Variants of a minibinder against ribosomal RNA large subunit methyltransferase H

The target was bacterial ribosomal RNA large subunit methyltransferase H.

Target sequence: MKCNIISIGHKPTNWESEGIKYYVKQLPKNCLINFIDIKGKQHPKMKKDEVLKLEKELILDKLDPANKIIVCDISGKKLSSINLSRMIQKSLNINEDIAFIIGGSYGLSEEIVKKANFILSVSDLTFPHRLFKIMLIEQIYRSFSIINNMPYHK

Starting binder sequence: GLTPAEREKRKEPRVFRVMEDFLEWFLPVLEELEEFARRYGEAGVREADRTLEILLKQLERLMKRAIAAN

A model of the two together, with the target as the first chain:
């Protein structure tokens, strides 16, 4: 199973990369993480709608429509670690690839949210995008620890 | 035998331990900041975001120290 993590934002710093690397290294061999980092393009003269339209086009260029599309958005549903692990197990069982989409500072366009097979709740706090990536990777690892009955999940 | 995670923890740099400890306490704090933001509207969101920036700067300092120690 491939997990494609598409995000609008800056590349991780060195220490963030080390944290992400730690969790990725511990994932089972049947889970391949692919980070697709799209550089955010905000200009002082661009309106919110113009930014969202540009970001939508950049996301769609990288998105495989055959993936299970999980959008990270404030409008989504909160999932327990157990329920997220069940969702991931279901995709594993049918060899379904997953795309997680994390928007920029204005969130995601309605058109992207409408393509989602599931909308996963994120904070209504404005930042940090970098921390969302590390938190998402930690939650994916926690899901596999539950699936494999490992001691990480509390 | 040891799980894959347990084997990695025995070999892991301090960087990984710092990250695990941070996320364990940070997630409940994030829930509290979200509740505060909901309660106090736009001003609450602004104050929660400031607190979040302070926490991220503290994480950066801890991680930089851990990297330097390794």
């Amino acid at each position: 199973m491939k997990c494609n993590i598409i995000s609008i934002g800056h590349k991780p710093t060195n220490w963030e990369s080390e944290g992400i690397k730690y969790y990725v290294k511990q994932l089972p061999k049947n889970c391949l993480i692919n980070f697709i980092d799209i550089k955010g393009k905000q200009h002082p003269k661009m309106k919110k709608d113009e930014v969202l339209k540009l970001e939508k086009e950049l996301i769609l260029d990288k998105l495989d429509p055959a993936n299970k599309i999980i959008v990270c958005d404030i409008s989504g549903k909160k999932l327990s670690s157990i329920n997220l692990s069940r969702m991931i197990q279901k995709s594993l069982n049918i060899n379904e690839d997953i795309a997680f989409i994390i928007g920029g500072s204005y969130g995601l366009s309605e058109e992207i949210v409408k393509k989602a097979n599931f909308i996963l709740s994120v904070s209504d706090l404005t930042f940090p995008h970098r921390l969302f990536k590390i938190m998402l990777i930690e939650q994916i690892y926690r899901s596999f620890s539950i699936i494999n009955n490992m001691p990480y999940h509390k | 035998g040891l799980t894959p995670a347990e084997r990695e923890k025995r070999k892991e740099p301090r960087v990984f331990r710092v990250m695990e400890d941070f996320l364990e306490w940070f997630l409940p704090v994030l829930e509290e900041l979200e509740e505060f933001a909901r309660r106090y509207g736009e001003a609450g969101v602004r104050e929660a975001d400031r607190t979040l920036e302070i926490l991220l700067k503290q994480l950066e300092r801890l991680m930089k120290r851990a990297i330097a120690a390794n």

All structures and outcomes here were predicted computationally, and none was verified by experiment.

The first mutant had glutamate in place of Leu56, which lay in the binder's third helix against the target's Pro128 and Leu131. It outperformed the starting design in silico by a wide margin and became the current lead. The glutamate kept both contacts, reached the target's Trp15, and hydrogen-bonded to the backbone of Arg130 and Leu131. Those two residues sat near the start of a target helix, where free amide groups probably suited a carboxylate.

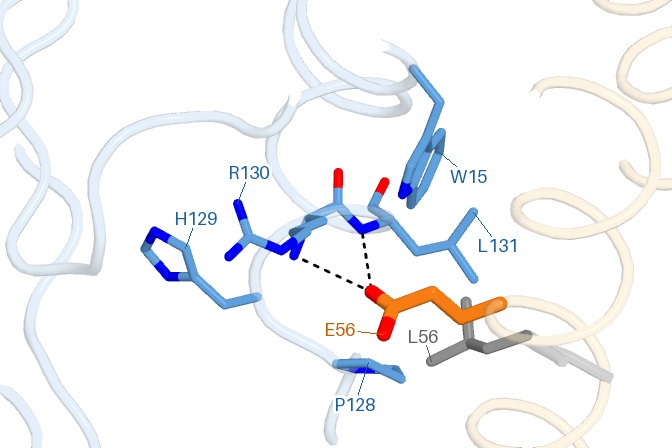
Glutamate (orange) in place of the binder's Leu56 (gray), with target residues Trp15 and Pro128 to Leu131 in blue. Here and below, any dashes link polar atoms that lie close in one sampled model; the text counts only contacts that most of the models share.

Leucine was then tried in place of Phe26, a second-helix residue that touched the target's Phe127, Leu131 and Met135 in the current lead. The mutation was predicted to weaken binding and was dropped. Leucine reached only Leu131, suggesting that the larger ring was needed to span this hydrophobic patch.

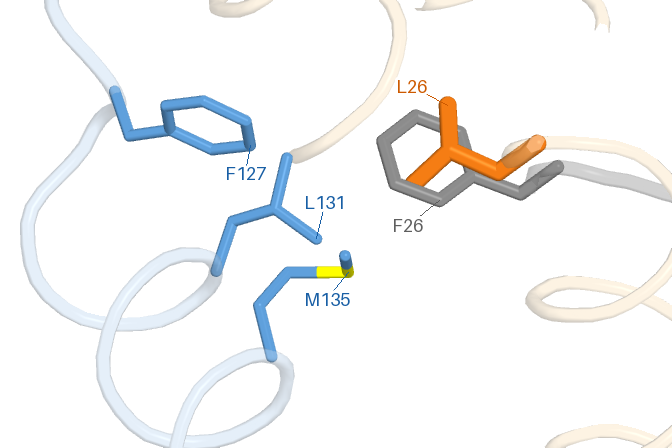
Leucine in place of Phe26, with the target's Phe127, Leu131 and Met135.

A double mutant combined leucine in place of Phe16 with tryptophan in place of Glu56. Phe16, in the second helix, had rested on the target's Lys21, Tyr22 and Lys25, while Glu56 supplied the backbone hydrogen bonds. The pair greatly underperformed the current lead in silico. Leu16 touched only the target's Gln26, and Trp56 lay against its Trp15, Glu16, Arg130, Leu131 and Ile134 without those bonds. Either mutation could have been responsible, and neither was kept.

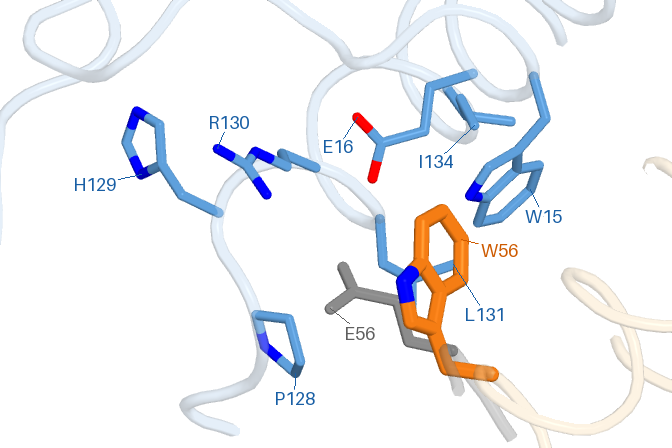
Tryptophan in place of Glu56 in the Leu16 mutant, near the target's Trp15, Arg130 and Leu131.

Tryptophan in place of Glu56 was also paired with tyrosine in place of Leu27, a second-helix neighbor of the target's Met135. This combination was predicted to impair binding and was set aside. Tyr27 retained that contact and hydrogen-bonded to the target's Glu138, but Trp56 again lacked the backbone bonds. Their loss plausibly hurt both double mutants, although tryptophan was never tested alone.

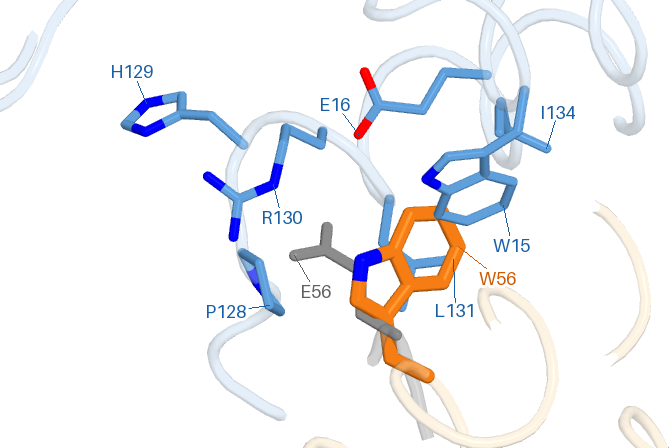
Tryptophan in place of Glu56 in the Tyr27 mutant, near the target's Trp15, Arg130 and Leu131.

In the third helix, glutamate went in place of Ala48, which sat against the target's Leu125. The mutant underperformed in silico, so alanine stayed. Glutamate still touched Leu125 but found no polar partner, and an unpaired charge beside a hydrophobic side chain may have been the cost.

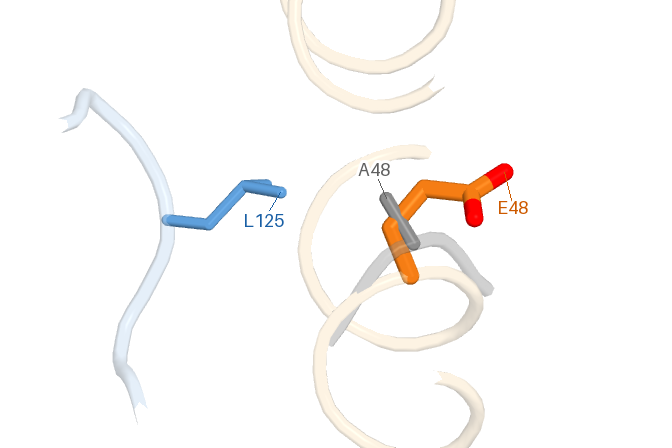
Glutamate in place of Ala48, beside the target's Leu125.

Next came aspartate in place of Glu34, a second-helix residue that formed a salt bridge with the target's Lys78, hydrogen-bonded to Ser123 and leaned on Leu125. Binding was predicted to weaken sharply, and the current lead stood. Aspartate preserved both polar interactions but lost Leu125. It also hydrogen-bonded to the backbone of the target's Asp124, bringing two negative charges close together. The shorter side chain probably suffered from both poorer packing and repulsion.

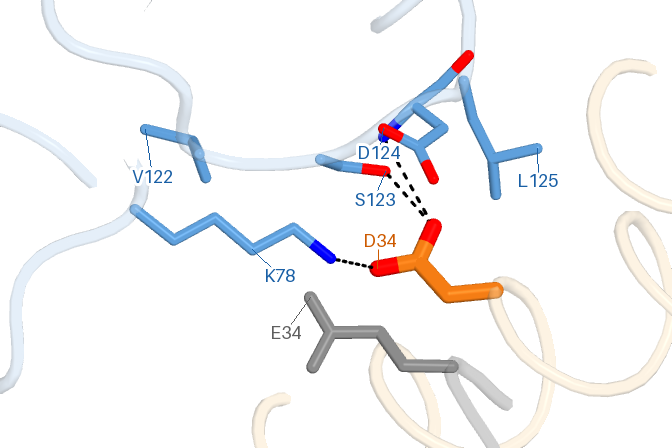
Aspartate in place of Glu34, with the target's Lys78, Ser123, Asp124 and Leu125.

Another mutant carried arginine in place of Leu23, which extended from the second helix to the target's Tyr23, Ile134 and Glu138. It underperformed the current lead in silico and was discarded. Arginine left those neighbors for the target's Tyr152, and the binder's Met19 also lost touch with Ile134. A long, charged side chain seemed a poor fit for this largely hydrophobic spot.

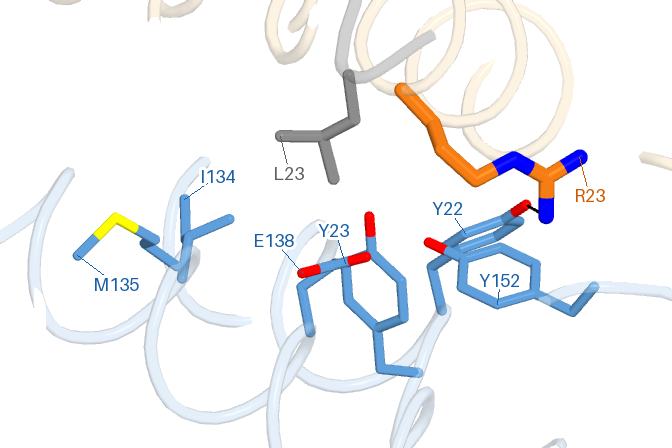
Arginine in place of Leu23, with the target's Tyr23, Ile134, Glu138 and Tyr152.

Phenylalanine was tested in place of Leu33, a second-helix residue that only grazed the target's Leu125. The mutation was predicted to impair binding severely and was not retained. The ring made equally little contact, while farther away the binder's Glu56 lost touch with the target's Trp15. The contacts did not explain so large an effect.

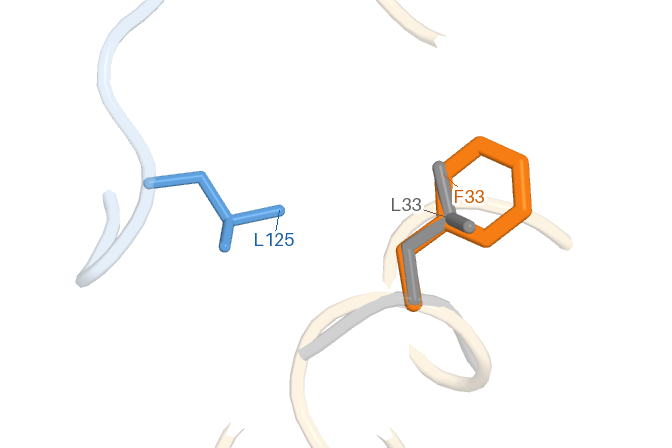
Phenylalanine in place of Leu33, near the target's Leu125.

Glutamine in place of Glu34 revisited the position facing the target's Lys78, Ser123 and Leu125. In silico this mutant underperformed, and glutamate remained. The neutral amide held on to Ser123 and Leu125 but gave up the salt bridge. Together with the aspartate result, this suggested that both length and charge mattered, with shortening the more costly change.

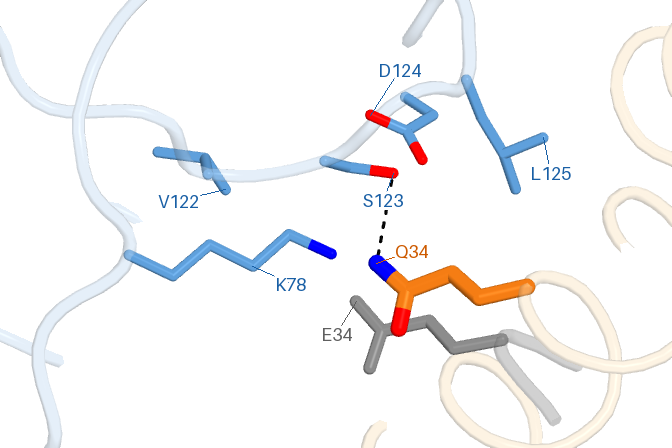
Glutamine in place of Glu34, with the target's Lys78, Ser123 and Leu125.

Valine in place of Leu27 was combined with glutamine in place of Leu52. Leu27 had touched the target's Met135, and Leu52, in the third helix, had nestled against its Leu125, Phe127 and Pro128. Together the mutations were predicted to weaken binding greatly, and both were dropped. Val27 had no lasting target contact, while Gln52 lost Pro128 and hydrogen-bonded to the backbone of the target's Thr126. Reduced hydrophobic packing was a likely cause, though the two effects could not be separated.

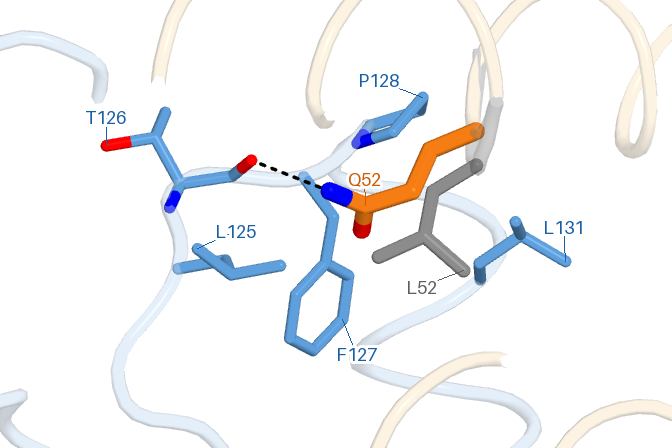
Glutamine in place of Leu52, with target residues Leu125 to Pro128.

A single mutation then put glutamate in place of Leu27, beside the target's Met135. It was predicted to improve binding, and this mutant became the current lead. Glu27 exchanged the methionine contact for a salt bridge with the target's Arg142, a pairing that was apparently worth more than the packing it replaced.

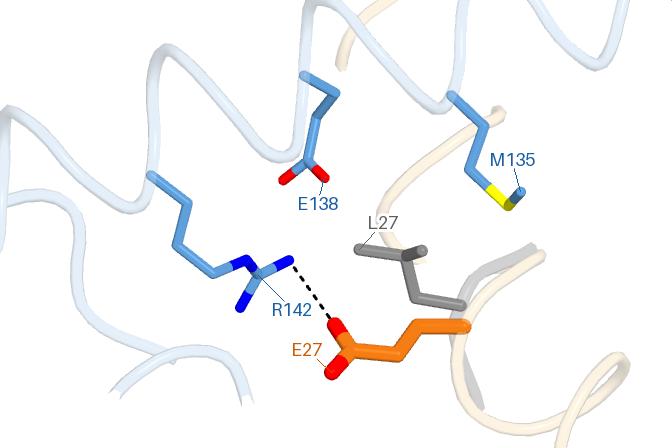
Glutamate in place of Leu27, with the target's Met135, Glu138 and Arg142.

One turn along the second helix, methionine went in place of Leu30, which rested on the target's Phe127. The mutant underperformed the current lead in silico, so leucine was kept. Methionine touched both Phe127 and the target's Met135, while the binder's Asp49 lost its packing against the target's Thr126. These shifts offered no clear explanation.

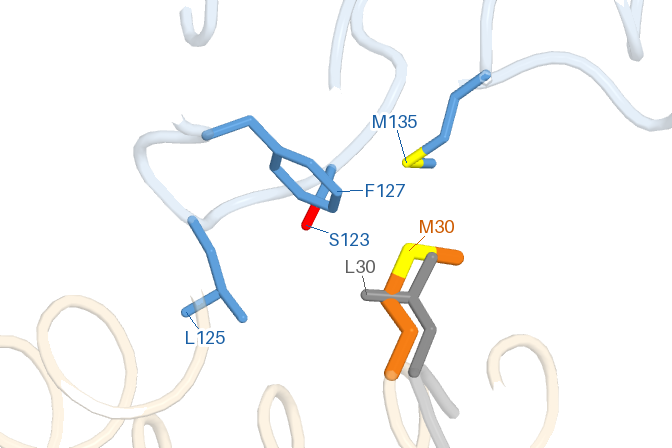
Methionine in place of Leu30, with the target's Phe127 and Met135.

Isoleucine was tried in place of Met19, a second-helix residue lying against the target's Gly19 and Ile134. Predicted binding was essentially unchanged, and the current lead stood. Isoleucine kept Ile134 and traded Gly19 for the target's Tyr22, so either hydrophobic side chain seemed adequate.

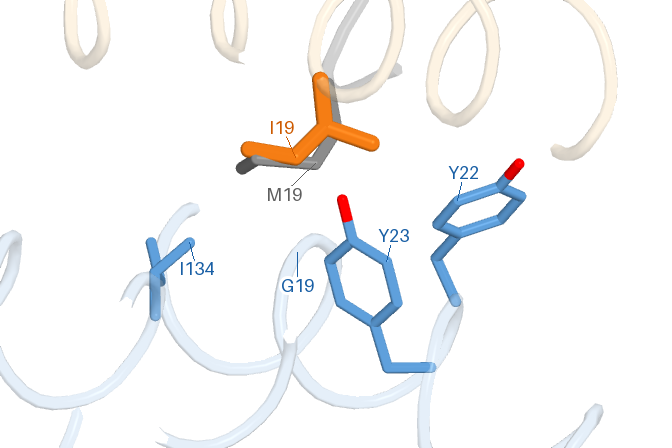
Isoleucine in place of the binder's Met19, with the target's Gly19, Tyr22 and Ile134.

A third-helix double mutant had arginine in place of Val45 and glutamate in place of Asp49. Val45 had made no consistent target contact, whereas Asp49 touched the target's Thr126 and hydrogen-bonded to its backbone. The pair was predicted to strengthen binding, and both mutations joined the current lead. Arg45 hydrogen-bonded to the backbone of the target's Asp124. Glu49 kept the aspartate's contacts, bonded to the Thr126 side chain and reached the target's Leu125. The longer side chains probably engaged this loop more fully, but neither could be credited alone.

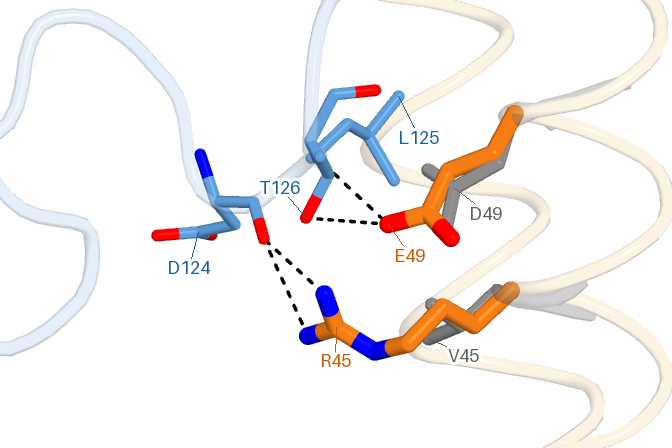
Arginine in place of Val45 and glutamate in place of Asp49, with target residues Asp124 to Thr126.

Valine went in place of Glu53, a third-helix residue touching the target's Pro128. The mutant performed about as well as the current lead in silico and was not adopted. Valine made the same contact, suggesting that the charge contributed little.

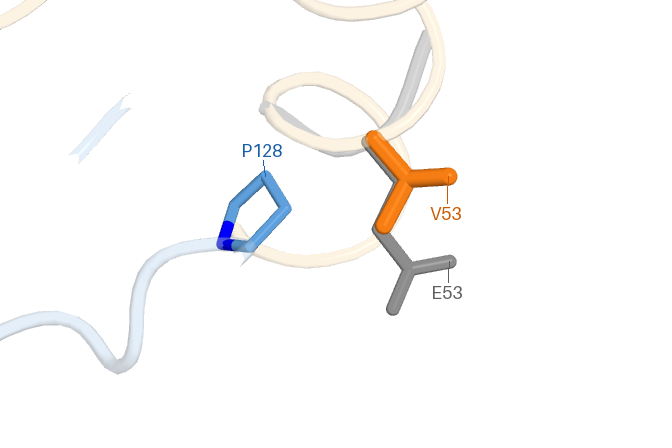
Valine in place of Glu53, beside the target's Pro128.

Valine was also tested in place of Leu23, among the target's Tyr23, Ile134 and Glu138. Predicted binding stayed about level, and leucine remained. Valine reached only Glu138, while the binder's Met19 shifted to the target's Tyr22 and the binder's Phe22 met the target's Leu131. These adjustments may have compensated for the smaller side chain.

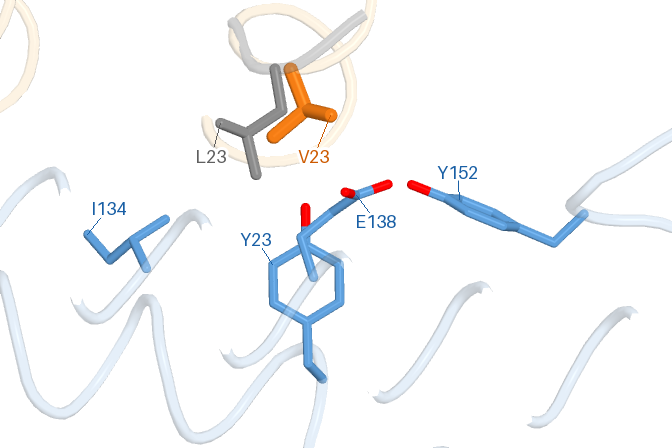
Valine in place of Leu23, with the target's Tyr23, Ile134 and Glu138.

The best design overall carried glutamate in place of Leu27, Asp49 and Leu56, and arginine in place of Val45. It far outperformed the starting design in silico, and its interface was predicted with confidence.

Final binder sequence: GLTPAEREKRKEPRVFRVMEDFLEWFEPVLEELEEFARRYGEAGRREAERTLEILEKQLERLMKRAIAAN

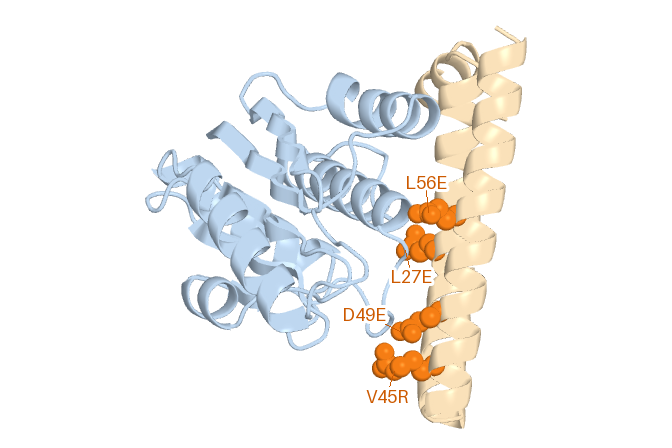
The final complex, with the target pale blue, the binder pale orange and side chains that differ from the start as orange spheres.

The predictions favored a hydrophobic center on the binder's second and third helices, bordered by well-placed polar groups. Phe26, Leu30, Ala48 and Leu52 together covered the target's Leu125, Phe127, Pro128, Leu131 and Met135. Phe16 rested on the target's Tyr22, and Leu59, Met63 and Ile67, which were never varied, lay against its Trp15. Among the polar positions, the clearest preference was for glutamate at 56, bonded to the target's backbone at Arg130 and Leu131. Glutamates at 27 and 34 were favored opposite the target's Arg142 and Lys78, as was the pair of Arg45 and Glu49 along its loop from Asp124 to Thr126.

Binder position 19 tolerated isoleucine, and positions 23 and 53 tolerated valine. The predictions argued against leucine at 26, arginine at 23, glutamate at 48, methionine at 30, phenylalanine at 33, and a shorter or neutral side chain at 34. Leucine at 16, tyrosine or valine at 27, glutamine at 52 and tryptophan at 56 also looked unfavorable, though each was seen only in double mutants.